# Designing a nanobody against ribosomal protein uS17

The target is uS17, a protein of the small ribosomal subunit, from Candidatus Jorgensenbacteria. The site lies mostly on its β-strands, where threonines and a valine sit alongside a glutamate and an arginine. The structures and outcomes here are all model predictions, untested by experiment.

Target sequence: MRKLKGTIVSDTMNRTRVIEITRTKKHRRYERYFTVTKRLKADDPKNEYKTGEAVVIEETRPLSKEKRWRVVARISNK

Starting nanobody: QVQLVETGGGLVQPGGSLRLSCTASGFTLYDYAVTWYRQAPGKQRELVAVIASGDGGANYTDSVRGRFTISRDNTKNMVYLQMNSLKPEDTAVYYCNVFAIGSWGQGTQVTVSS

In silico complex, binder last:
């Protein structure tokens, strides 16, 4: 199963968290670096994970049209 | 060389206000989610607020919602934390962090005391 790491930027939805994942990519044609950001919805059925946490999300079978991920762990930030 | 620096901490009476600043060098803060944390002596570091990248929205922990506001100033490559109605339990070292870069500042002390 595919896993991604990111930051929870919203916890306002019941059982759902919005995770922001930012990567640096190289533009193939111009050989320049740029950032790419995705916002993904992930399942949190116990409302356990909160805004600002760094987390691991794991790909799942679709839980809804927009929700194909679940939050599986906090990333320790010591 | 990437760096984050927090400023604006100090001593304030209960009910007072402070504005913290998070300044980045070596990268553009606008491109990243920025998180404020705080840590009181003898306690675990706790989350305060996050602002999403770009023109994305802000979100807060319950203990500060309605009192604190996180915002950006892209012309200065800064993120702010406006803290109003401060309480003694807000006393802590405050840190800004950008997870995607793995960057932390050194923190700024906020003390709320009579």
């Amino acid at each position: 199963m595919r896993k991604l790491k990111g930051t929870i930027v919203s916890d306002t939805m019941n059982r759902t968290r919005v995770i922001e994942i930012t990567r640096t990519k190289k533009h193939r044609r111009y050989e320049r670096y740029f950032t790419v950001t995705k916002r993904l919805k992930a399942d949190d059925p116990k409302n356990e994970y909160k805004t600002g946490e760094a987390v691991v999300i794991e790909e799942t079978r679709p839980l809804s049209k927009e929700k194909r991920w679940r939050v599986v762990a906090r990333i320790s930030n010591k | 060389q990437v760096q984050l620096v927090e400023t604006g901490g100090g001593l304030v009476q209960p009910g007072g206000s402070l504005r913290l600043s998070c300044t980045a060098s070596g990268f553009t803060l606008y491109d990243y989610a920025v998180t404020w944390y705080r840590q009181a002596p003898g306690k675990q570091r706790e989350l305060v607020a996050v602002i999403a990248s770009g023109d994305g929205g802000a979100n807060y922990t319950d203990s500060v919602r309605g009192r604190f506001t996180i915002s950006r100033d892209n012309t200065k490559n800064m993120v702010y934390l406006q803290m109003n109605s401060l309480k003694p339990e807000d006393t802590a070292v405050y840190y800004c962090n950008v997870f995607a870069i793995g960057s932390w500042g050194q923190g700024t002390q906020v003390t709320v005391s009579s």

Residues are numbered sequentially along each chain, without an antibody numbering scheme. Every mutation is in the binder, and each step is compared with the reference, the best design so far.

## Step 1: D31L, A33P and F99H

Problem: What happens when D31L and A33P in CDR1 accompany F99H in CDR3?

Solution: Predicted binding is stronger, and this becomes the reference. Leu31 still meets target Thr35 and adds a backbone hydrogen bond to target Thr37. Pro33 rests against the target's Thr7 and Glu20, giving up alanine's backbone bond to Glu20. His99 keeps target Ala54 but loses phenylalanine's contacts with the target's Lys5, Gly6 and Ile75. No single mutation can be credited.

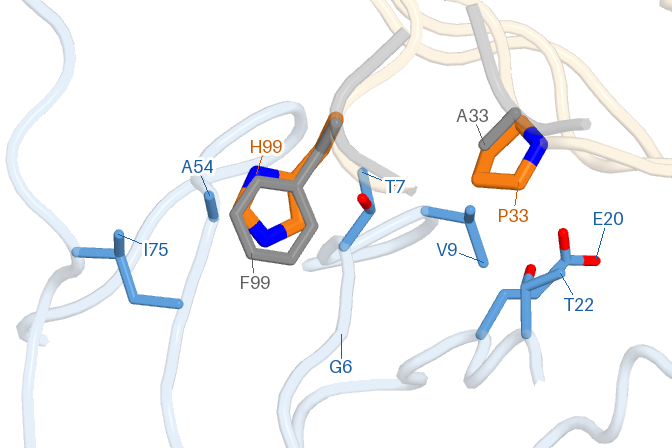
F99H and A33P near target Thr7, Glu20 and Ala54, with old side chains gray, new ones orange and target residues blue. Here and below, any dashes link polar atoms that lie close in one sampled model; a bond that most other predictions lack is treated as absent in the text.

## Step 2: T35L

Problem: How does leucine compare with threonine at CDR1 position 35?

Solution: Predicted binding is about the same, so the reference stays. Leucine touches target Gly52 just as threonine does, while binder Leu47 loses target Glu53 and binder Val50 loses Gly52. The extra bulk finds no new partner.

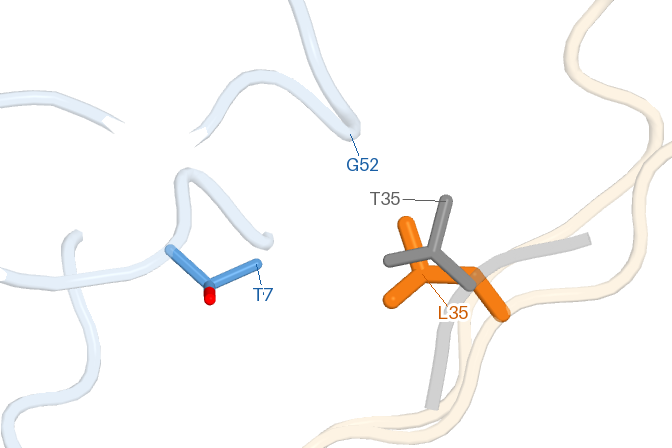
T35L beside target Thr7 and Gly52.

## Step 3: S53Y

Problem: What does an aromatic ring do at CDR2 position 53?

Solution: The variant is predicted to bind worse and is dropped. Tyrosine lies against the target's Glu20, Thr37 and Arg39 and adds a backbone bond to Arg39, but serine's side-chain hydrogen bond to Glu20 disappears. That bond may be worth more than the added surface.

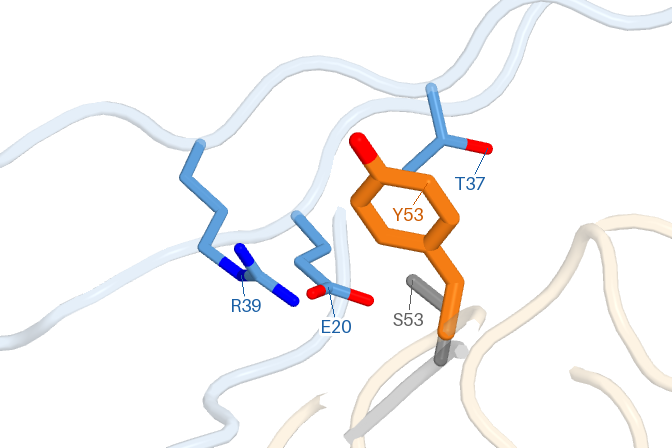
S53Y with target Glu20, Thr37 and Arg39.

## Step 4: L31D, H99I and A100E

Problem: How does the design respond to L31D in CDR1 with H99I and A100E in CDR3?

Solution: Predicted binding is far weaker, and all three are discarded. In the reference, Leu31 meets the target's Thr35 and Thr37, His99 meets target Ala54, and Ala100 grazes target Thr22. The variant has no reliable placement. Added negative charge could be unfavorable, but the cause is not isolated.

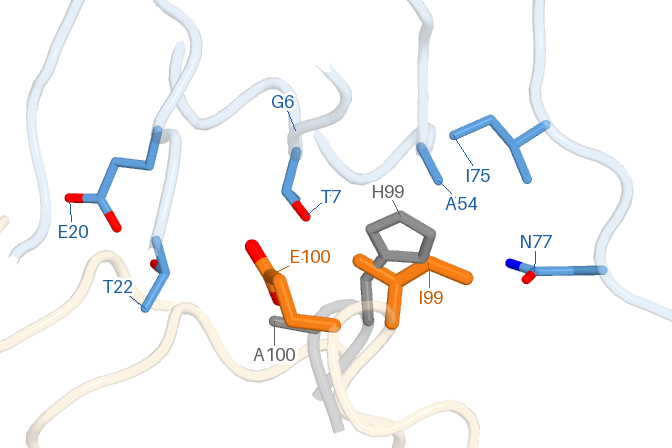
H99I and A100E near target Thr7, Glu20, Thr22 and Ala54.

## Step 5: S53H

Problem: What follows from histidine at binder position 53?

Solution: Predicted binding is essentially unchanged, and serine stays. Histidine preserves both backbone and side-chain hydrogen bonds to target Glu20, while leaning on that residue and target Thr37. Keeping the side-chain bond may be why this ring is tolerated where tyrosine is not.

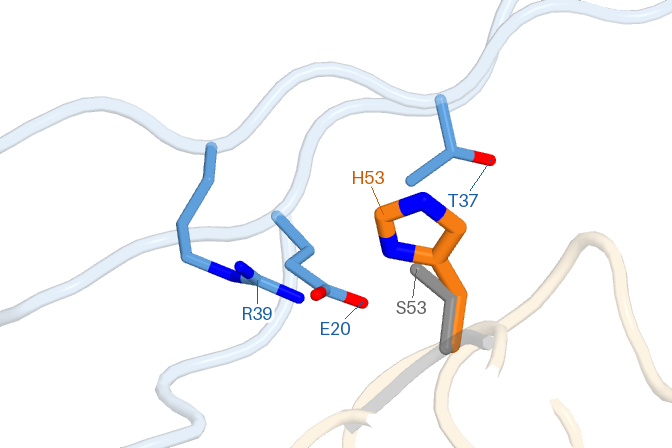
S53H with target Glu20, Thr37 and Arg39.

## Step 6: Y32L

Problem: How does leucine compare with tyrosine at CDR1 position 32?

Solution: It is predicted to bind worse, so Tyr32 remains. Both side chains contact the target's Thr22 and Thr35, and the variant even brings binder His99 against target Thr7 and binder Ala100 against Thr22. The contacts do not explain the decline, though a flat ring may cover these threonines better.

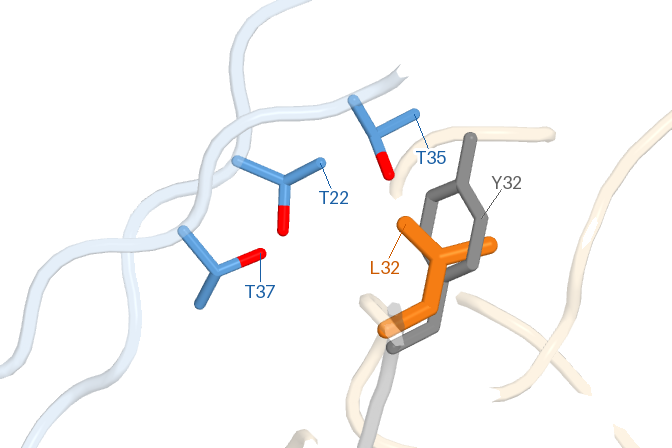
Y32L with target Thr22, Thr35 and Thr37.

## Step 7: L31Q, S53D and A100V

Problem: What comes of combining L31Q, S53D and A100V, one in each CDR?

Solution: Predicted binding is much weaker, and the reference is unchanged. The model cannot place this variant with confidence. Aspartate replaces a serine that bonds to target Glu20, so repulsion between acids is plausible. However, the replacements of Leu31, beside target Thr35, and Ala100, near target Thr22, could also contribute.

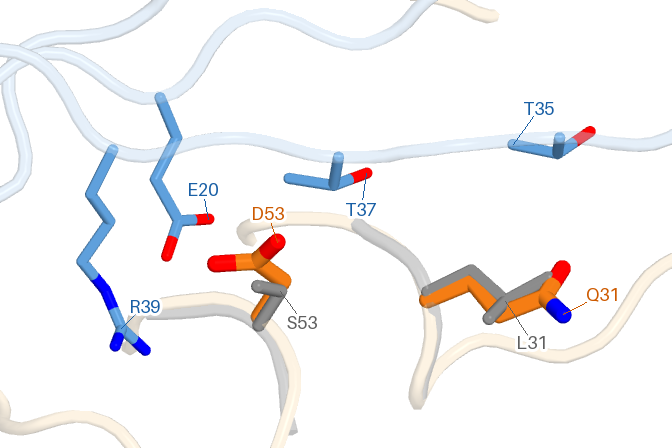
S53D and L31Q, laid onto the reference pose, near target Glu20, Thr35, Thr37 and Arg39.

## Step 8: G56I

Problem: What does a branched side chain do at CDR2 position 56?

Solution: The design is predicted to bind worse, and glycine is kept. Gly56 only brushes target Arg39, whereas isoleucine presses against it. The added contact does not account for the result; perhaps the loop needs glycine's backbone freedom.

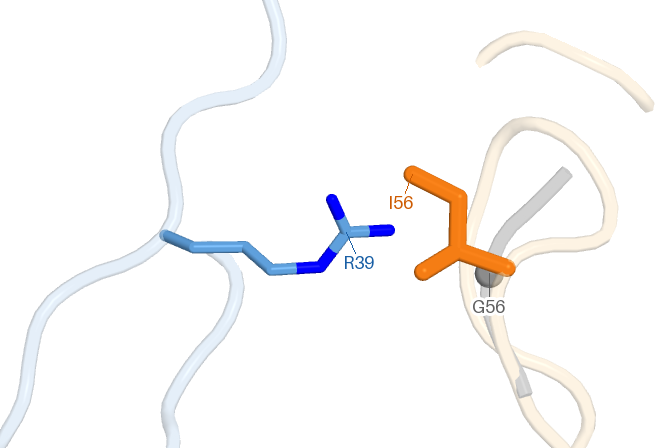
G56I beside target Arg39.

## Step 9: S53T

Problem: What changes when binder Ser53 gains a methyl group?

Solution: Predicted binding is stronger, making this the reference. Threonine retains serine's hydrogen bonds to target Glu20, adds a backbone bond to target Arg39, and nestles against Glu20 and target Thr37. Binder Asp55 now forms a salt bridge with Arg39, and binder His99 reaches target Thr7. Threonine probably succeeds by filling a little more space while keeping its hydroxyl close to the backbone.

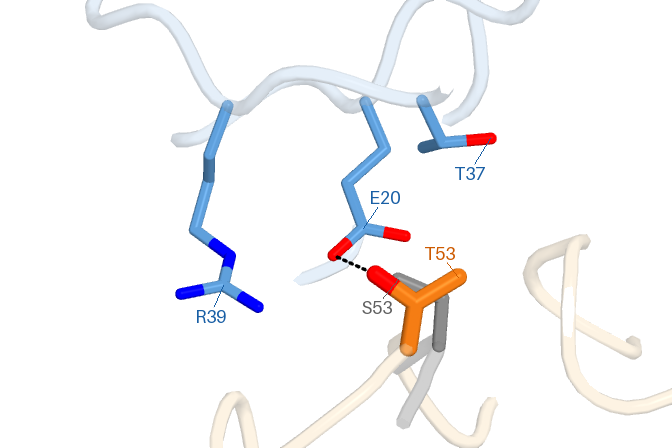
S53T with target Glu20, Thr37 and Arg39.

## Step 10: T53M

Problem: How does methionine fare at binder position 53?

Solution: It is predicted to bind far worse, so Thr53 stays. No dependable complex emerges. Methionine is longer than threonine and lacks the hydroxyl that bonds to target Glu20, which likely makes it a poor match for this polar spot.

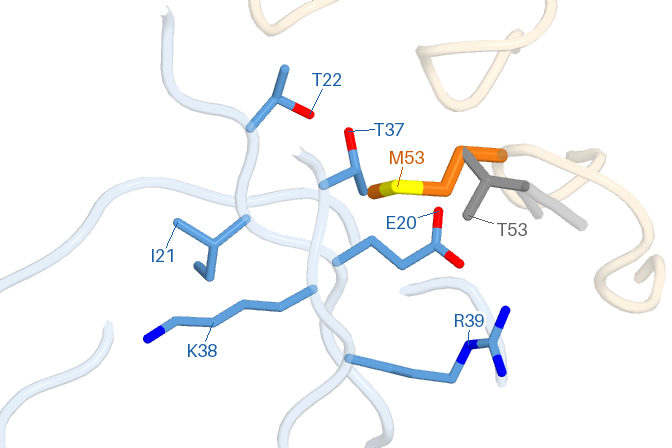
T53M, laid onto the reference pose, near target Glu20, Thr37 and Arg39.

## Step 11: Y32N

Problem: What is the effect of a small amide at binder position 32?

Solution: Predicted binding is weaker, and tyrosine is retained. Where the ring lies against the target's Thr22 and Thr35, asparagine only skims them and target Thr37. Binder Thr35 also loses target Gly52. Together with Y32L, this suggests that the ring's broad surface matters.

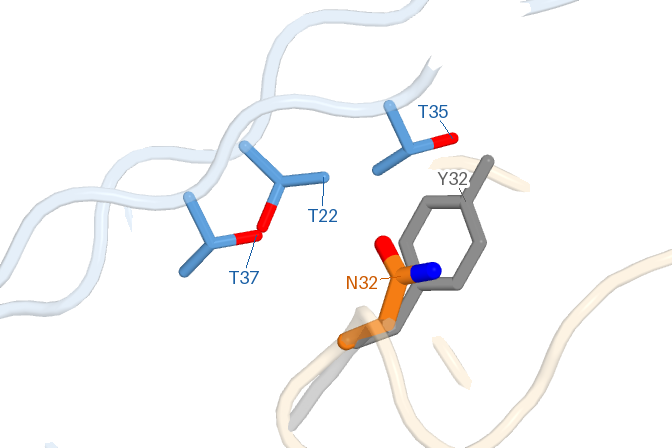
Y32N with target Thr22, Thr35 and Thr37.

## Step 12: T35S

Problem: What happens when binder Thr35 loses its methyl group?

Solution: The variant is predicted to bind worse and is set aside. Threonine sits against target Gly52, but serine hardly reaches it or target Thr7. Binder Tyr37 and His99 gain hydrogen bonds to the Gly52 backbone, while His99 loses its bond to Thr7. Serine probably leaves this space underfilled.

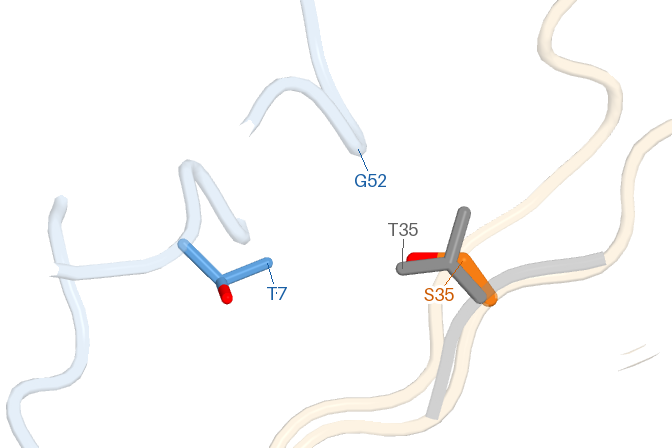
T35S beside target Thr7 and Gly52.

## Step 13: P33V

Problem: How does valine compare with proline at CDR1 position 33?

Solution: Predicted binding is far weaker, so Pro33 stays. Valine keeps proline's contacts with the target's Thr7 and Glu20 and adds target Val9, and binder Tyr37 bonds to target Gly52. But binder Thr53 loses target Thr37, and binder His99 loses Thr7 altogether. Proline's compact, rigid ring may help its neighbors seat properly.

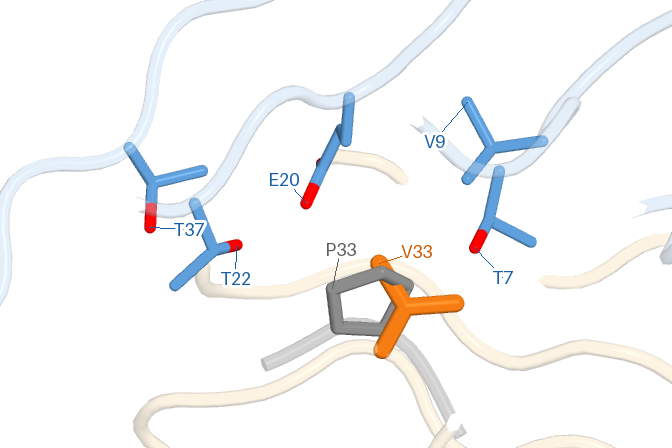
P33V among target Thr7, Val9 and Glu20.

## Step 14: T53Q

Problem: What does glutamine do at binder position 53?

Solution: The design is predicted to bind much worse and is not kept. Its position on the target is uncertain. Glutamine could in principle replace threonine's hydrogen bond to target Glu20, so polarity alone seems insufficient. Its long, flexible chain may present the donor poorly.

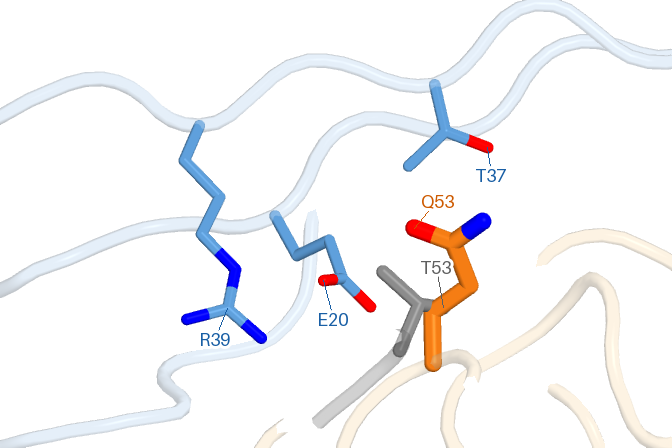
T53Q with target Glu20, Thr37 and Arg39.

## Step 15: P33R

Problem: What follows from arginine at binder position 33?

Solution: Predicted binding is far weaker, and proline again remains. No credible binding geometry is found, although target Glu20 offers an opposite charge nearby. As with valine, proline's rigidity is lost, and arginine may also be too large for its place against target Thr7 and Glu20.

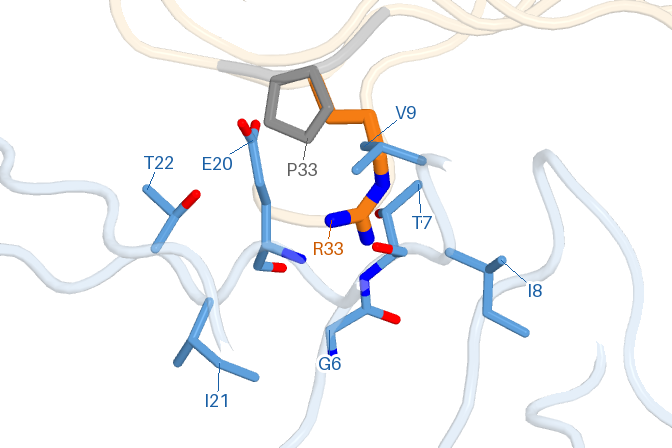
P33R, laid onto the reference pose, near target Thr7, Val9 and Glu20.

## Step 16: T35L

Problem: How does T35L fare now that the binder carries Thr53?

Solution: This time predicted binding is stronger, and the variant becomes the reference. Leucine spans the target's Thr7 and Gly52, where threonine meets only Gly52. Binder Tyr37 and His99 bond to the Gly52 backbone, Tyr37 giving up target Asn77. Binder Leu47 trades target Glu53 for target Thr51, and binder Val50 loses Gly52.

The Gly52 bonds also appear with serine, so reaching Thr7 is the likelier advantage. Leucine misses that contact in step 2, which suggests that its value depends on the surrounding residues.

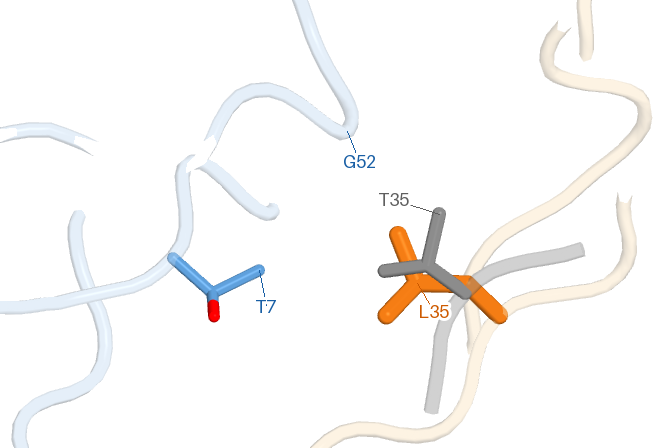
T35L beside target Thr7 and Gly52.

## Step 17: A52L, G54S and A100L

Problem: What results from A52L and G54S in CDR2 with A100L in CDR3?

Solution: The variant is predicted to bind far worse, and the reference stands. Beforehand, binder Ala52 touches target Val9, binder Gly54 grazes target Arg39, and binder Ala100 has no consistent partner. Afterwards, the model settles on no trustworthy arrangement. Crowding around CDR2 is plausible, but no one mutation can be blamed.

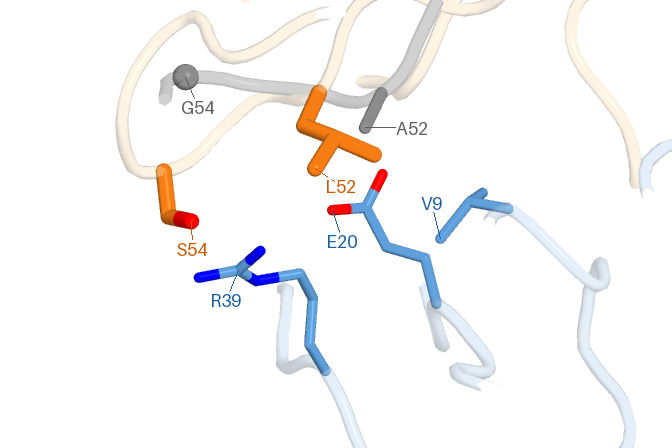
A52L and G54S near target Val9, Glu20 and Arg39.

## The final design

The best design comes from step 16 and carries D31L, A33P, T35L, S53T and F99H. It is predicted to bind far better than the starting nanobody, with a confidently modelled interface.

Final nanobody: QVQLVETGGGLVQPGGSLRLSCTASGFTLYLYPVLWYRQAPGKQRELVAVIATGDGGANYTDSVRGRFTISRDNTKNMVYLQMNSLKPEDTAVYYCNVHAIGSWGQGTQVTVSS

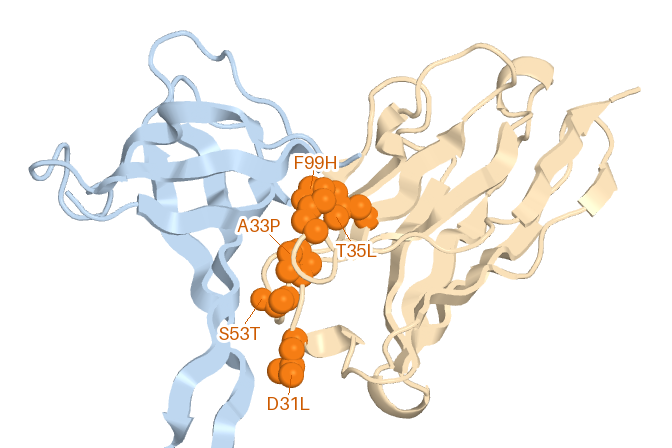
The final complex, with the target pale blue, the binder pale orange and side chains that differ from the start as orange spheres.

## What this target wants from a binder

Around the target's Glu20, Thr37 and Arg39, the predictions favor a compact hydrogen-bond donor at binder position 53. Threonine does best, with serine and histidine behind it. Nearby, binder Asp55 pairs with Arg39.

In CDR1, they favor an aromatic Tyr32 over the target's Thr22 and Thr35, a rigid Pro33 against target Thr7 and Glu20, and, with Thr53 present, a hydrophobic Leu35 spanning target Thr7 and Gly52. Binder Leu31 meets target Thr35 and Thr37, and binder His99 bonds to Thr7 and Gly52, though neither is tested alone. The binder's Val50, Ala52 and Asn59 engage target Val9, while framework Tyr37 and Leu47 meet Gly52.

The predictions disfavor tyrosine, methionine or glutamine at binder position 53, leucine or asparagine at 32, valine or arginine at 33, serine at 35 and isoleucine at 56. Extra contact is favored mainly when it is closely fitted and preserves the side-chain hydrogen bond to target Glu20.